Q: The target is the pilus assembly protein PilZ from Betaproteobacteria, and the binder is a nanobody, numbered sequentially along its chain.

Target: MNASALRYNMLQFSAPNVNALYAHYINKFQNGGIFVPTSRALELGAEVIVALTLPERPERFAIGGRVAWVTPAHAQHGRRQGIGVAFEADDKSKAVRAIIETTLGDMLTSGRGTQTF

Starting nanobody: QVQLQESGGGTVQPGGSLKLSCSAAPELDLSDYILGWFRQAPGQEREFVAGIGRGGRTTYYADSVKGRFTISRDNAMNAVYLQMNSVKAEDTAVYYCAAVRLPLFGNVDEPEEYWGQGTQVTVSS

Predicted starting complex, target first:
């Protein structure tokens, strides 16, 4: 049996390296967030689950959130079409955020451009 | 094996209403799952009907049922519902509920899926 239609609000993102993770991390969201390149049309406020893989870690993190950013097709300045997911405030999401920020370290203060802010 | 259980199926006249329910034993806490309804008519492939997100704020429907059916969930009752209004002969099918989630922390590569055994809905005059 295949429930693929229910997976419409499930997103996957794998960060192959720390630079990719930095470019997709959304530090300006209150609880952190992640930008997921995709052509899927999800509305602002839609509930989603992201399957997130971090650099040099084998485990997959499932993190809940809401769509809080949309980059349309043909965006300028090297930005890819996709959506930004604001993380939920629960303890599981906070734990994943802490792992991300530990991985990024001093890059968080670098001022380098990202896919969002 | 953990299983979802549908109820509320039966015979209904065209233009009538029917409410389907689907629940699980407490060992399967549906609050972590995206929930939905699918249906299968004789000789047809199983098709999507409706889905609802974990928080219950996001719902989505097949075009053929939009405006007539309403999906809802009650996490305290560990249940999902399908309110079927203005039913048509085309709605005759076995209706299945489904629950899907991604594993939290771990090396599992595929979403967890659970299905019910189905409940028959027959629309006849």
């Amino acid at each position: 049996m295949n429930a693929s239609a229910l997976r419409y609000n499930m997103l996957q993102f794998s960060a192959p390296n720390v630079n990719a993770l930095y470019a997709h991390y959304i530090n300006k969201f209150q609880n952190g967030g992640i930008f997921v390149p995709t052509s899927r049309a999800l509305e602002l406020g839609a509930e989603v689950i992201v399957a997130l893989t971090l650099p040099e870690r084998p485990e997959r993190f499932a993190i809940g959130g809401r769509v809080a950013w949309v980059t349309p097709a043909h965006a300028q300045h090297g930005r890819r079409q996709g959506i930004g997911v604001a993380f939920e405030a629960d303890d599981k999401s906070k734990a994943v955020r802490a792992i991300i920020e530990t991985t990024l370290g001093d890059m968080l203060t670098s001022g380098r451009g990202t896919q969002t802010f | 094996q953990v299983q979802l259980q549908e109820s509320g199926g039966g015979t209904v006249q065209p233009g009538g209403s029917l409410k389907l329910s689907c629940s699980a034993a407490p060992e399967l806490d549906l609050s972590d799952y995206i929930l939905g309804w699918f249906r299968q008519a004789p000789g047809q492939e199983r098709e999507f009907v409706a889905g609802i997100g974990r928080g219950g704020r996001t719902t989505y429907y097949a075009d053929s049922v939009k405006g007539r059916f309403t999906i809802s969930r009650d996490n305290a009752m560990n249940a999902v519902y399908l309110q079927m209004n203005s039913v048509k002969a085309e709605d005759t099918a076995v209706y299945y509920c489904a629950a899907v989630r991604l594993p939290l922390f771990g090396n599992v590569d595929e979403p967890e899926e659970y299905w019910g055994q189905g409940t028959q809905v027959t629309v006849s005059s």

How does the starting design sit?

A: The structures and outcomes here all come from computation, with no experiment to confirm them. The nanobody's framework residues Phe38, Arg46, Phe48 and Trp115 cradle the target's N-terminus and the helix that follows. Its Ile34 in CDR1, with Val100 and Leu102 in CDR3, covers a hydrophobic patch around target Leu6, Met10 and Ile49. CDR2 hydrogen-bonds along the strand carrying target Glu47, and binder Glu113 forms a salt bridge with target Arg7.

Q: Each round mutates the template, meaning the best nanobody so far. What does lysine in place of Gly55 do? That CDR2 glycine makes a backbone hydrogen bond to target Glu47.

A: It gives a predicted gain and becomes the template. Lysine keeps the bond, lies against target Glu47 and Glu88, and forms a salt bridge with Asp90. A long, positive side chain probably suits this acidic patch.

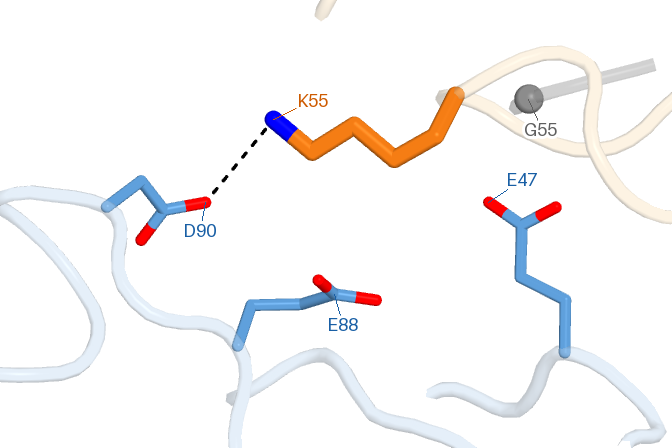
Lysine in place of Gly55 near target Glu47, Glu88 and Asp90, with the old side chain gray, the new one orange and target residues blue. In every panel, a dashed line is a polar contact in that particular model; the text follows the consensus of the predictions, so the two can differ.

Q: What about arginine in place of Gly36, with aspartate in place of each of Gly51, Pro111 and Glu113? Both glycines graze target Leu6, while the proline and glutamate engage Arg7.

A: The predicted loss is large, and the model cannot place this variant reliably. Charges beside a leucine or a shortened salt-bridge partner could be responsible, but the mutations cannot be separated.

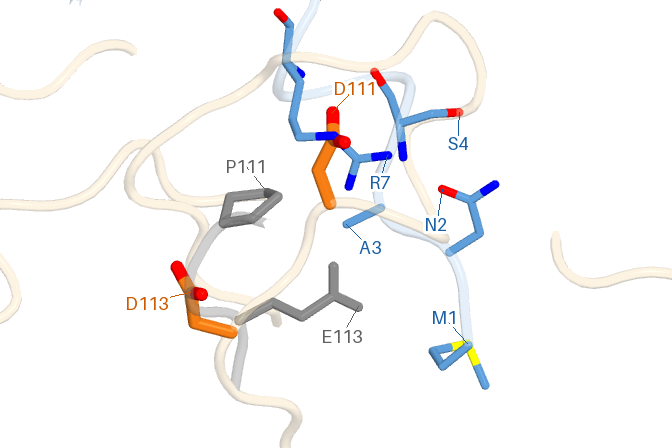
Aspartates in place of Pro111 and Glu113, overlaid on the template's pose near target Ala3 and Arg7.

Q: And valine in place of Phe105, a CDR3 residue with no consistent target contact?

A: That is predicted to be harmless, and the template stays. Valine only brushes target Arg60, so the ring apparently contributed little.

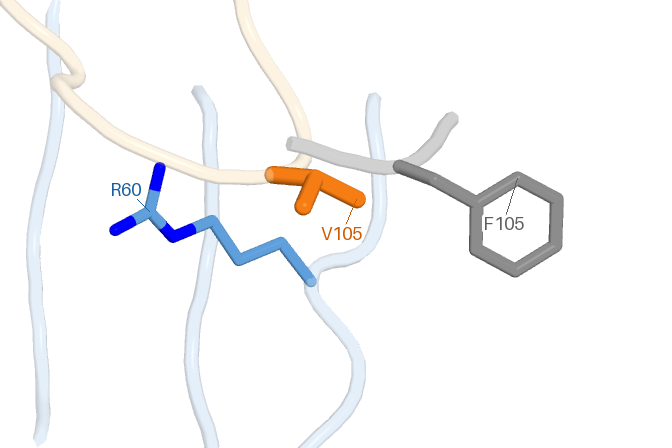
Valine in place of Phe105, beside target Arg60.

Q: Suppose we have serine in place of Gly36 and phenylalanine in place of Gly53. These glycines lightly touch target Leu6 and Glu47, respectively.

A: Computed binding goes down. The ring meets target Ala5, Asn9, Glu47 and Ile49, but the nanobody shifts, losing framework contacts with Met1, Ala5 and Leu6. The added bulk may push it out of a better fit.

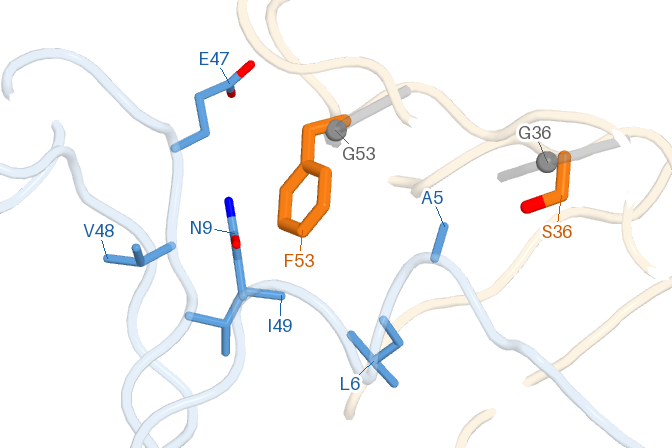
Phenylalanine in place of Gly53 and serine in place of Gly36, near target Ala5, Leu6, Asn9, Glu47 and Ile49.

Q: How does serine in place of Thr58 fare? The threonine rests against target Glu47 and hydrogen-bonds with it.

A: Predicted affinity is essentially unchanged, so threonine stays. Serine makes the same contacts, suggesting that the hydroxyl and backbone matter more than the methyl group.

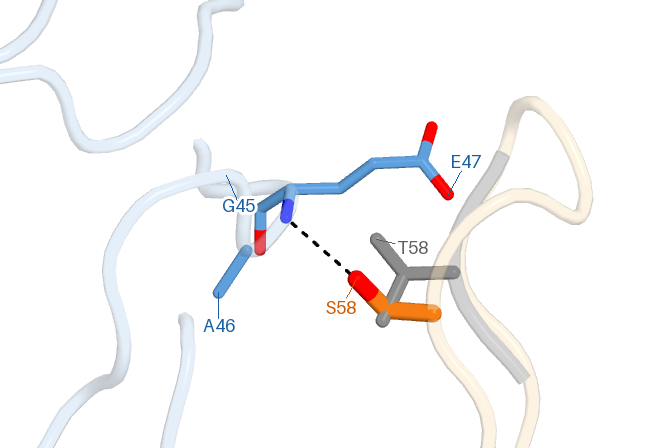
Serine in place of Thr58, alongside target Gly45, Ala46 and Glu47.

Q: What of tyrosine in place of Ile34, which nestles among target Leu6, Met10 and Ile49?

A: It comes out behind in the prediction. Tyrosine keeps Ile49 and reaches target Tyr8, but gives up Leu6 and Met10, and framework contacts rearrange. The ring is probably too large for this spot.

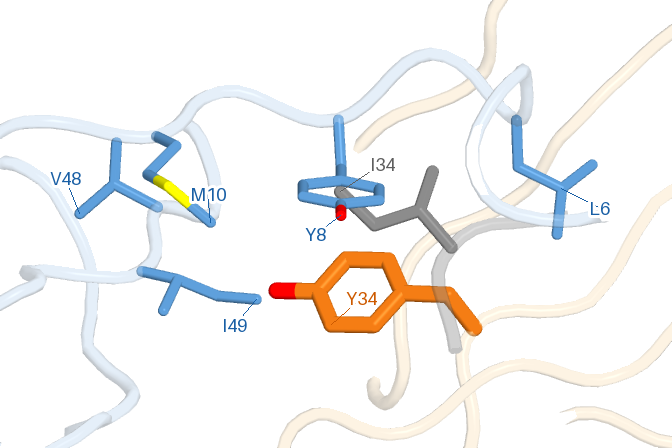
Tyrosine in place of Ile34, among target Leu6, Tyr8, Met10 and Ile49.

Q: And arginine in place of Gly106, whose backbone hydrogen-bonds to target Arg60?

A: The prediction shows no real difference, and glycine stays. Arginine only skims target Pro58 and Arg60, while binder Leu104 settles against target Ala62, perhaps offsetting the lost bond.

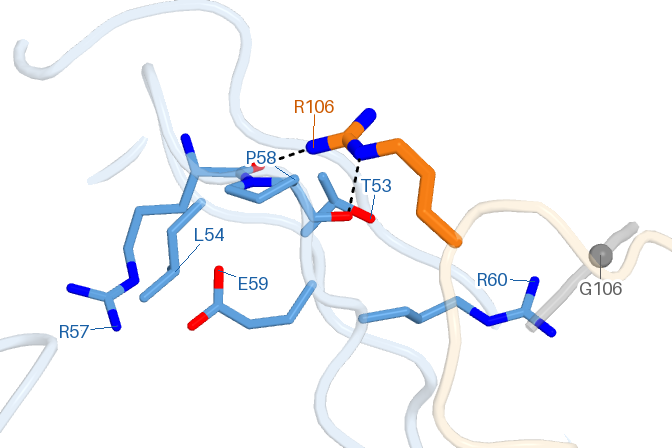
Arginine in place of Gly106 near target Pro58 and Arg60, with the template overlaid on the new pose.

Q: The next round has leucine in place of Gly53, methionine in place of Arg57, valine in place of Thr58 and threonine in place of Arg101. The first three adjoin target Glu47, Arg57 also meets Arg66 and pairs with Glu88, and Arg101 grazes Met10.

A: Computed binding falls sharply, and no dependable pose emerges. Making CDR2 greasier removes a charge and a hydroxyl that served the acidic patch, a plausible cause, though no mutation is isolated.

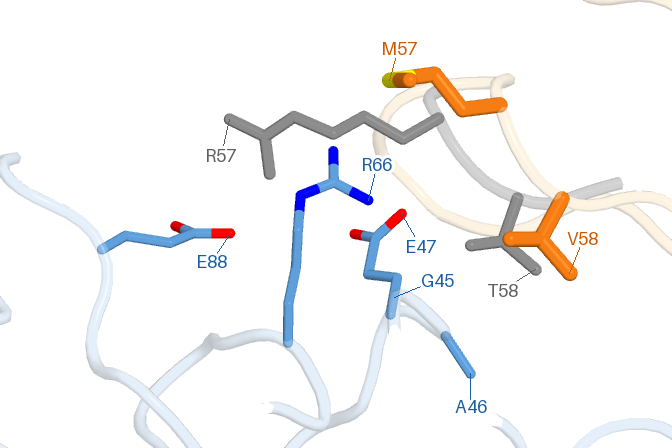
Methionine in place of Arg57 and valine in place of Thr58, near target Glu47, Arg66 and Glu88.

Q: What about valine in place of both Ile34 and Phe105? The isoleucine contacts target Leu6, Met10 and Ile49, and the phenylalanine has no regular partner.

A: The pair comes out ahead in the prediction and becomes the template. Val34 keeps Leu6 and Met10 but releases Ile49, while Val105 brushes target Arg60. Since Val105 alone was neutral, Val34 probably supplies the benefit, perhaps through an easier fit, though the contacts do not show why.

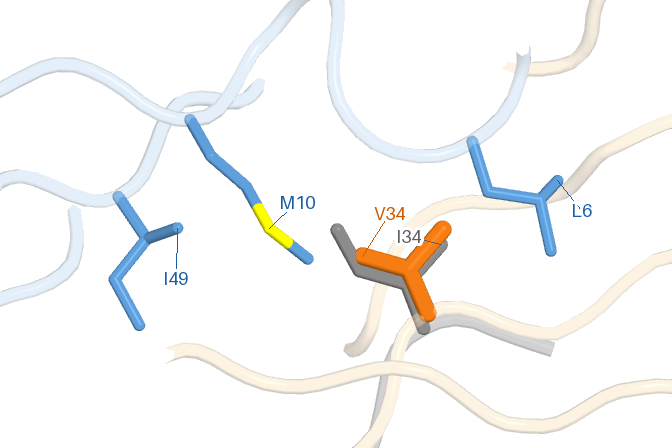
Valine in place of Ile34, facing target Leu6, Met10 and Ile49.

Q: Now take threonine in place of Val34, asparagine in place of Gly56, and alanine in place of both Leu104 and Pro111. In order, the old residues touch target Leu6 and Met10, bond to Glu47, skim Arg60 and Ala62, and rest on Arg7.

A: Predicted affinity is much lower. The pose moves, Thr34 loses Met10, Asn56 and Ala111 disengage, and binder Lys55 lets go of Glu47. Weakening several anchors together probably explains it.

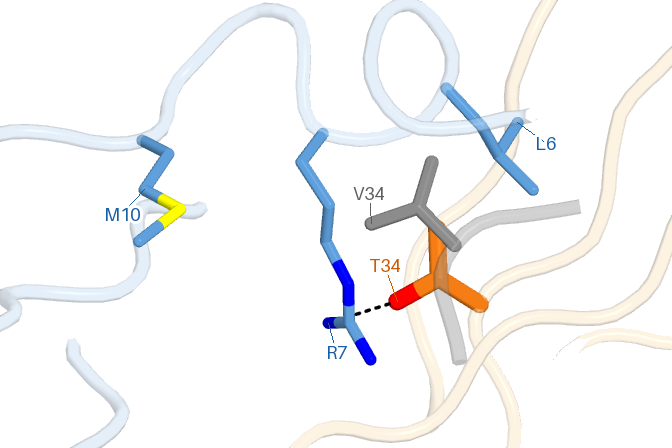
Threonine in place of Val34, near target Leu6, Arg7 and Met10.

Q: How about proline in place of Leu35 and threonine in place of Leu102? Leu35 just reaches target Leu6, whereas Leu102 covers Met10, Ile49 and Ala51.

A: This is predicted to be very harmful. Thr102 contacts target Ala62 instead, and binder Val34 and Val100 both lose Met10. The smaller, polar residue may leave the hydrophobic patch poorly covered, and proline may distort the binder's backbone.

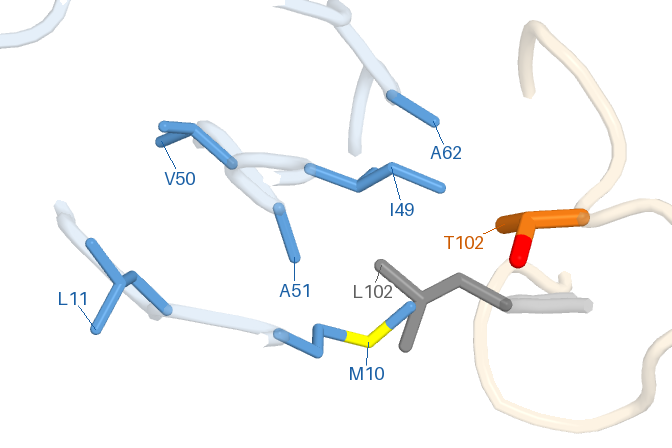
Threonine in place of Leu102, near target Met10, Ile49, Ala51 and Ala62.

Q: Consider isoleucine in place of both Val34 and Leu104, alanine in place of Gly36 and glutamine in place of Arg54. Val34 touches target Leu6 and Met10, Leu104 skims Arg60 and Ala62, Gly36 grazes Leu6, and Arg54 lies against Ile49.

A: The result is a large predicted loss. Ile104 gains a backbone bond with target Ala62, but Ile34 misses Met10, Gln54 hardly reaches Ile49, and binder Gly106 loses its bond to target Arg60. Those losses may outweigh the new bond.

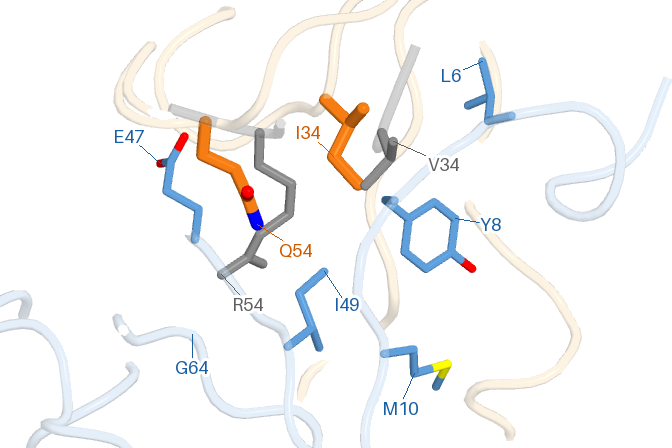
Isoleucine in place of Val34 and glutamine in place of Arg54, near target Leu6, Met10, Glu47 and Ile49.

Q: What does proline in place of Val108 do? The valine sits against target Gln12 and Arg60.

A: Computed binding holds about level, and the template stays. Proline keeps both contacts, so either compact, nonpolar residue seems adequate, although binder Leu102 slips off target Ile49.

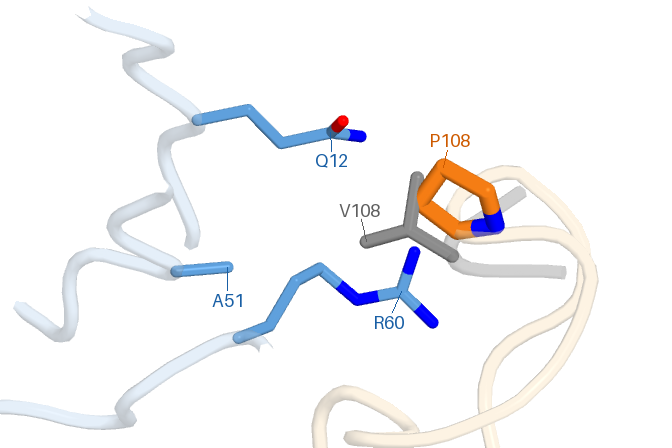
Proline in place of Val108, near target Gln12 and Arg60.

Q: Next come tryptophan in place of both Tyr60 and Arg101, phenylalanine in place of Leu104 and proline in place of Val108. In the template, Tyr60 has no stable contact, Arg101 grazes target Met10, Leu104 skims Arg60 and Ala62, and Val108 meets Gln12 and Arg60.

A: Predicted affinity is higher, and all four enter the template. Binder Trp60 hydrogen-bonds to the backbone of target Ala5 and lies across Leu6, Tyr8 and Asn9. Phe104 makes backbone bonds with target Arg60 and Ala62 and presses against Phe61, Lys92 and Val96, while binder Leu102 moves onto target Arg60 and Ala62. Trp101 and Pro108 have no consistent contacts, so Trp60 and Phe104 are the likelier contributors, though this round cannot apportion credit.

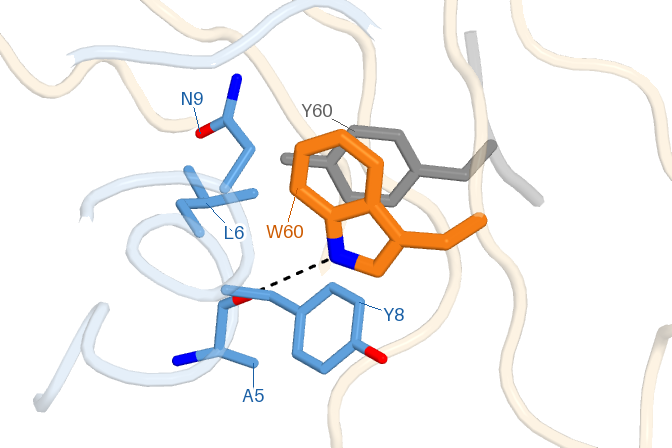
Tryptophan in place of Tyr60, beside target Ala5, Leu6, Tyr8 and Asn9.

Q: What about tyrosine in place of Leu35 and lysine in place of Gly106? The leucine brushes target Leu6, and the glycine pairs backbone to backbone with target Arg60.

A: Computed binding goes down. Tyr35 still only brushes Leu6, and Lys106 loses hold of the target. The missing backbone bond may matter, but arginine was tolerated here on an earlier template, so Tyr35 could also be responsible.

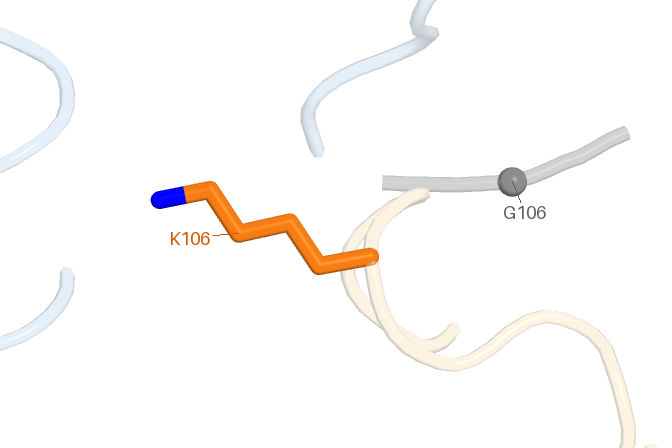
Lysine in place of Gly106, with the template overlaid on the new pose and no target residue near enough to draw.

Q: Take alanine in place of Gly36, arginine in place of Lys55, lysine in place of Thr58 and serine in place of Pro108. Gly36 grazes target Leu6, Lys55 and Thr58 bond to Glu47, Lys55 also pairs with Glu88, and Pro108 has no firm contact.

A: The variant falls far behind in the prediction, without a trustworthy pose. Losing the hydroxyl at binder position 58 or crowding position 36 might be the cause. Extra positive charge alone is evidently not enough.

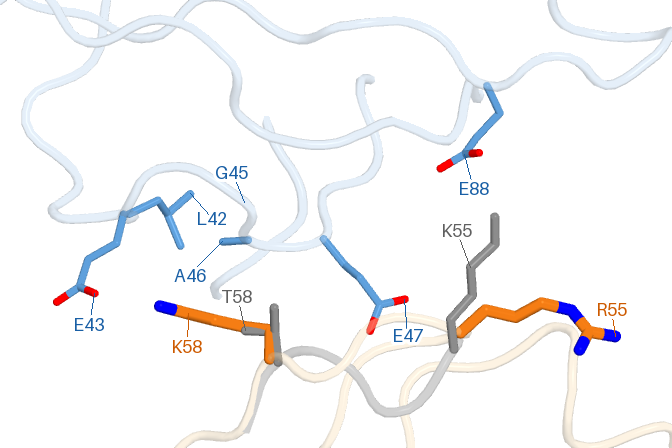
Arginine in place of Lys55 and lysine in place of Thr58, overlaid on the template's pose near target Glu47 and Glu88.

Q: And tyrosine in place of Trp60, which bonds to target Ala5 and covers Leu6, Tyr8 and Asn9?

A: That is a predicted loss. Tyrosine touches target Arg7 and hydrogen-bonds to Asn9 but gives up the other contacts, and binder Lys55 loses its salt bridge to target Glu88. This single reversal supports a contribution from tryptophan, probably through its broader ring and its NH group.

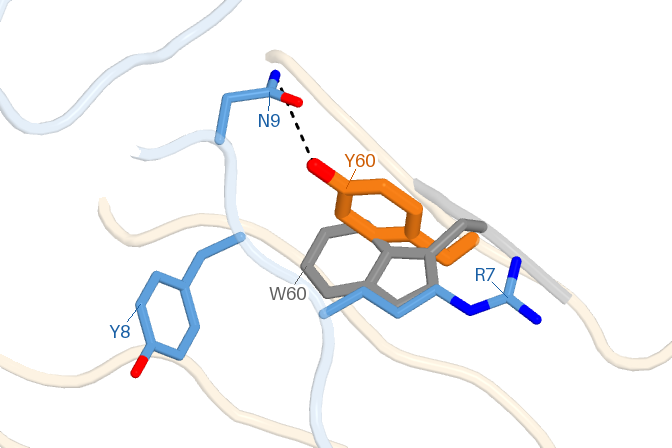
Tyrosine in place of Trp60 near target Arg7, Tyr8 and Asn9, with the template overlaid on the new pose.

Q: Which design is best overall?

A: It is the template carrying Val34, Lys55, Trp60, Trp101, Phe104, Val105 and Pro108. Its predicted binding is far better than the starting design's, with moderate confidence in the modelled interface.

Final nanobody: QVQLQESGGGTVQPGGSLKLSCSAAPELDLSDYVLGWFRQAPGQEREFVAGIGRKGRTTWYADSVKGRFTISRDNAMNAVYLQMNSVKAEDTAVYYCAAVWLPFVGNPDEPEEYWGQGTQVTVSS

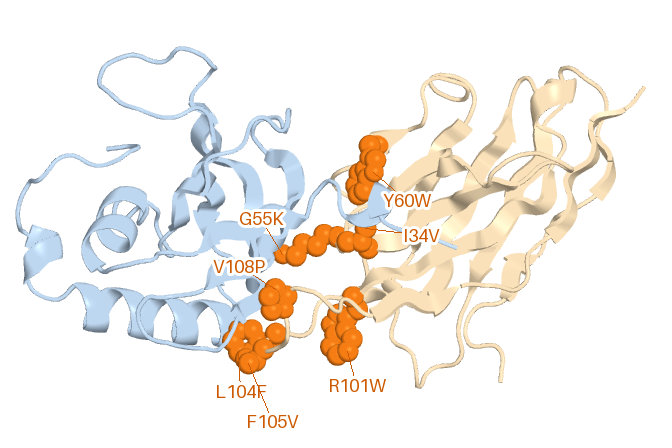
The final complex, with the target pale blue, the binder pale orange and side chains that differ from the start as orange spheres.

Q: What does this target want from a binder?

A: The predictions favor close hydrophobic cover of the target's N-terminal helix and Met10, with a compact valine at binder position 34 and tryptophan at 60, supported by Phe38, Val100 and the framework around them. Binder Glu113 supplies a negative partner for target Arg7. Around target Glu47 and Glu88, the predictions favor a polar CDR2, with lysine at 55 and a small hydroxyl-bearing residue at 58. In the best design, CDR3 also makes backbone bonds along target Arg60 to Ala62, with nonpolar Leu102 and Phe104 against that strand, though neither was tested alone.

Binder positions 105 and 108 tolerate the nonpolar swaps tried. The predictions disfavor tyrosine at 34 and, less certainly because the mutations came in groups, stripping CDR2 of polar groups, putting threonine at 102, or replacing Leu35, Gly36 or Gly53.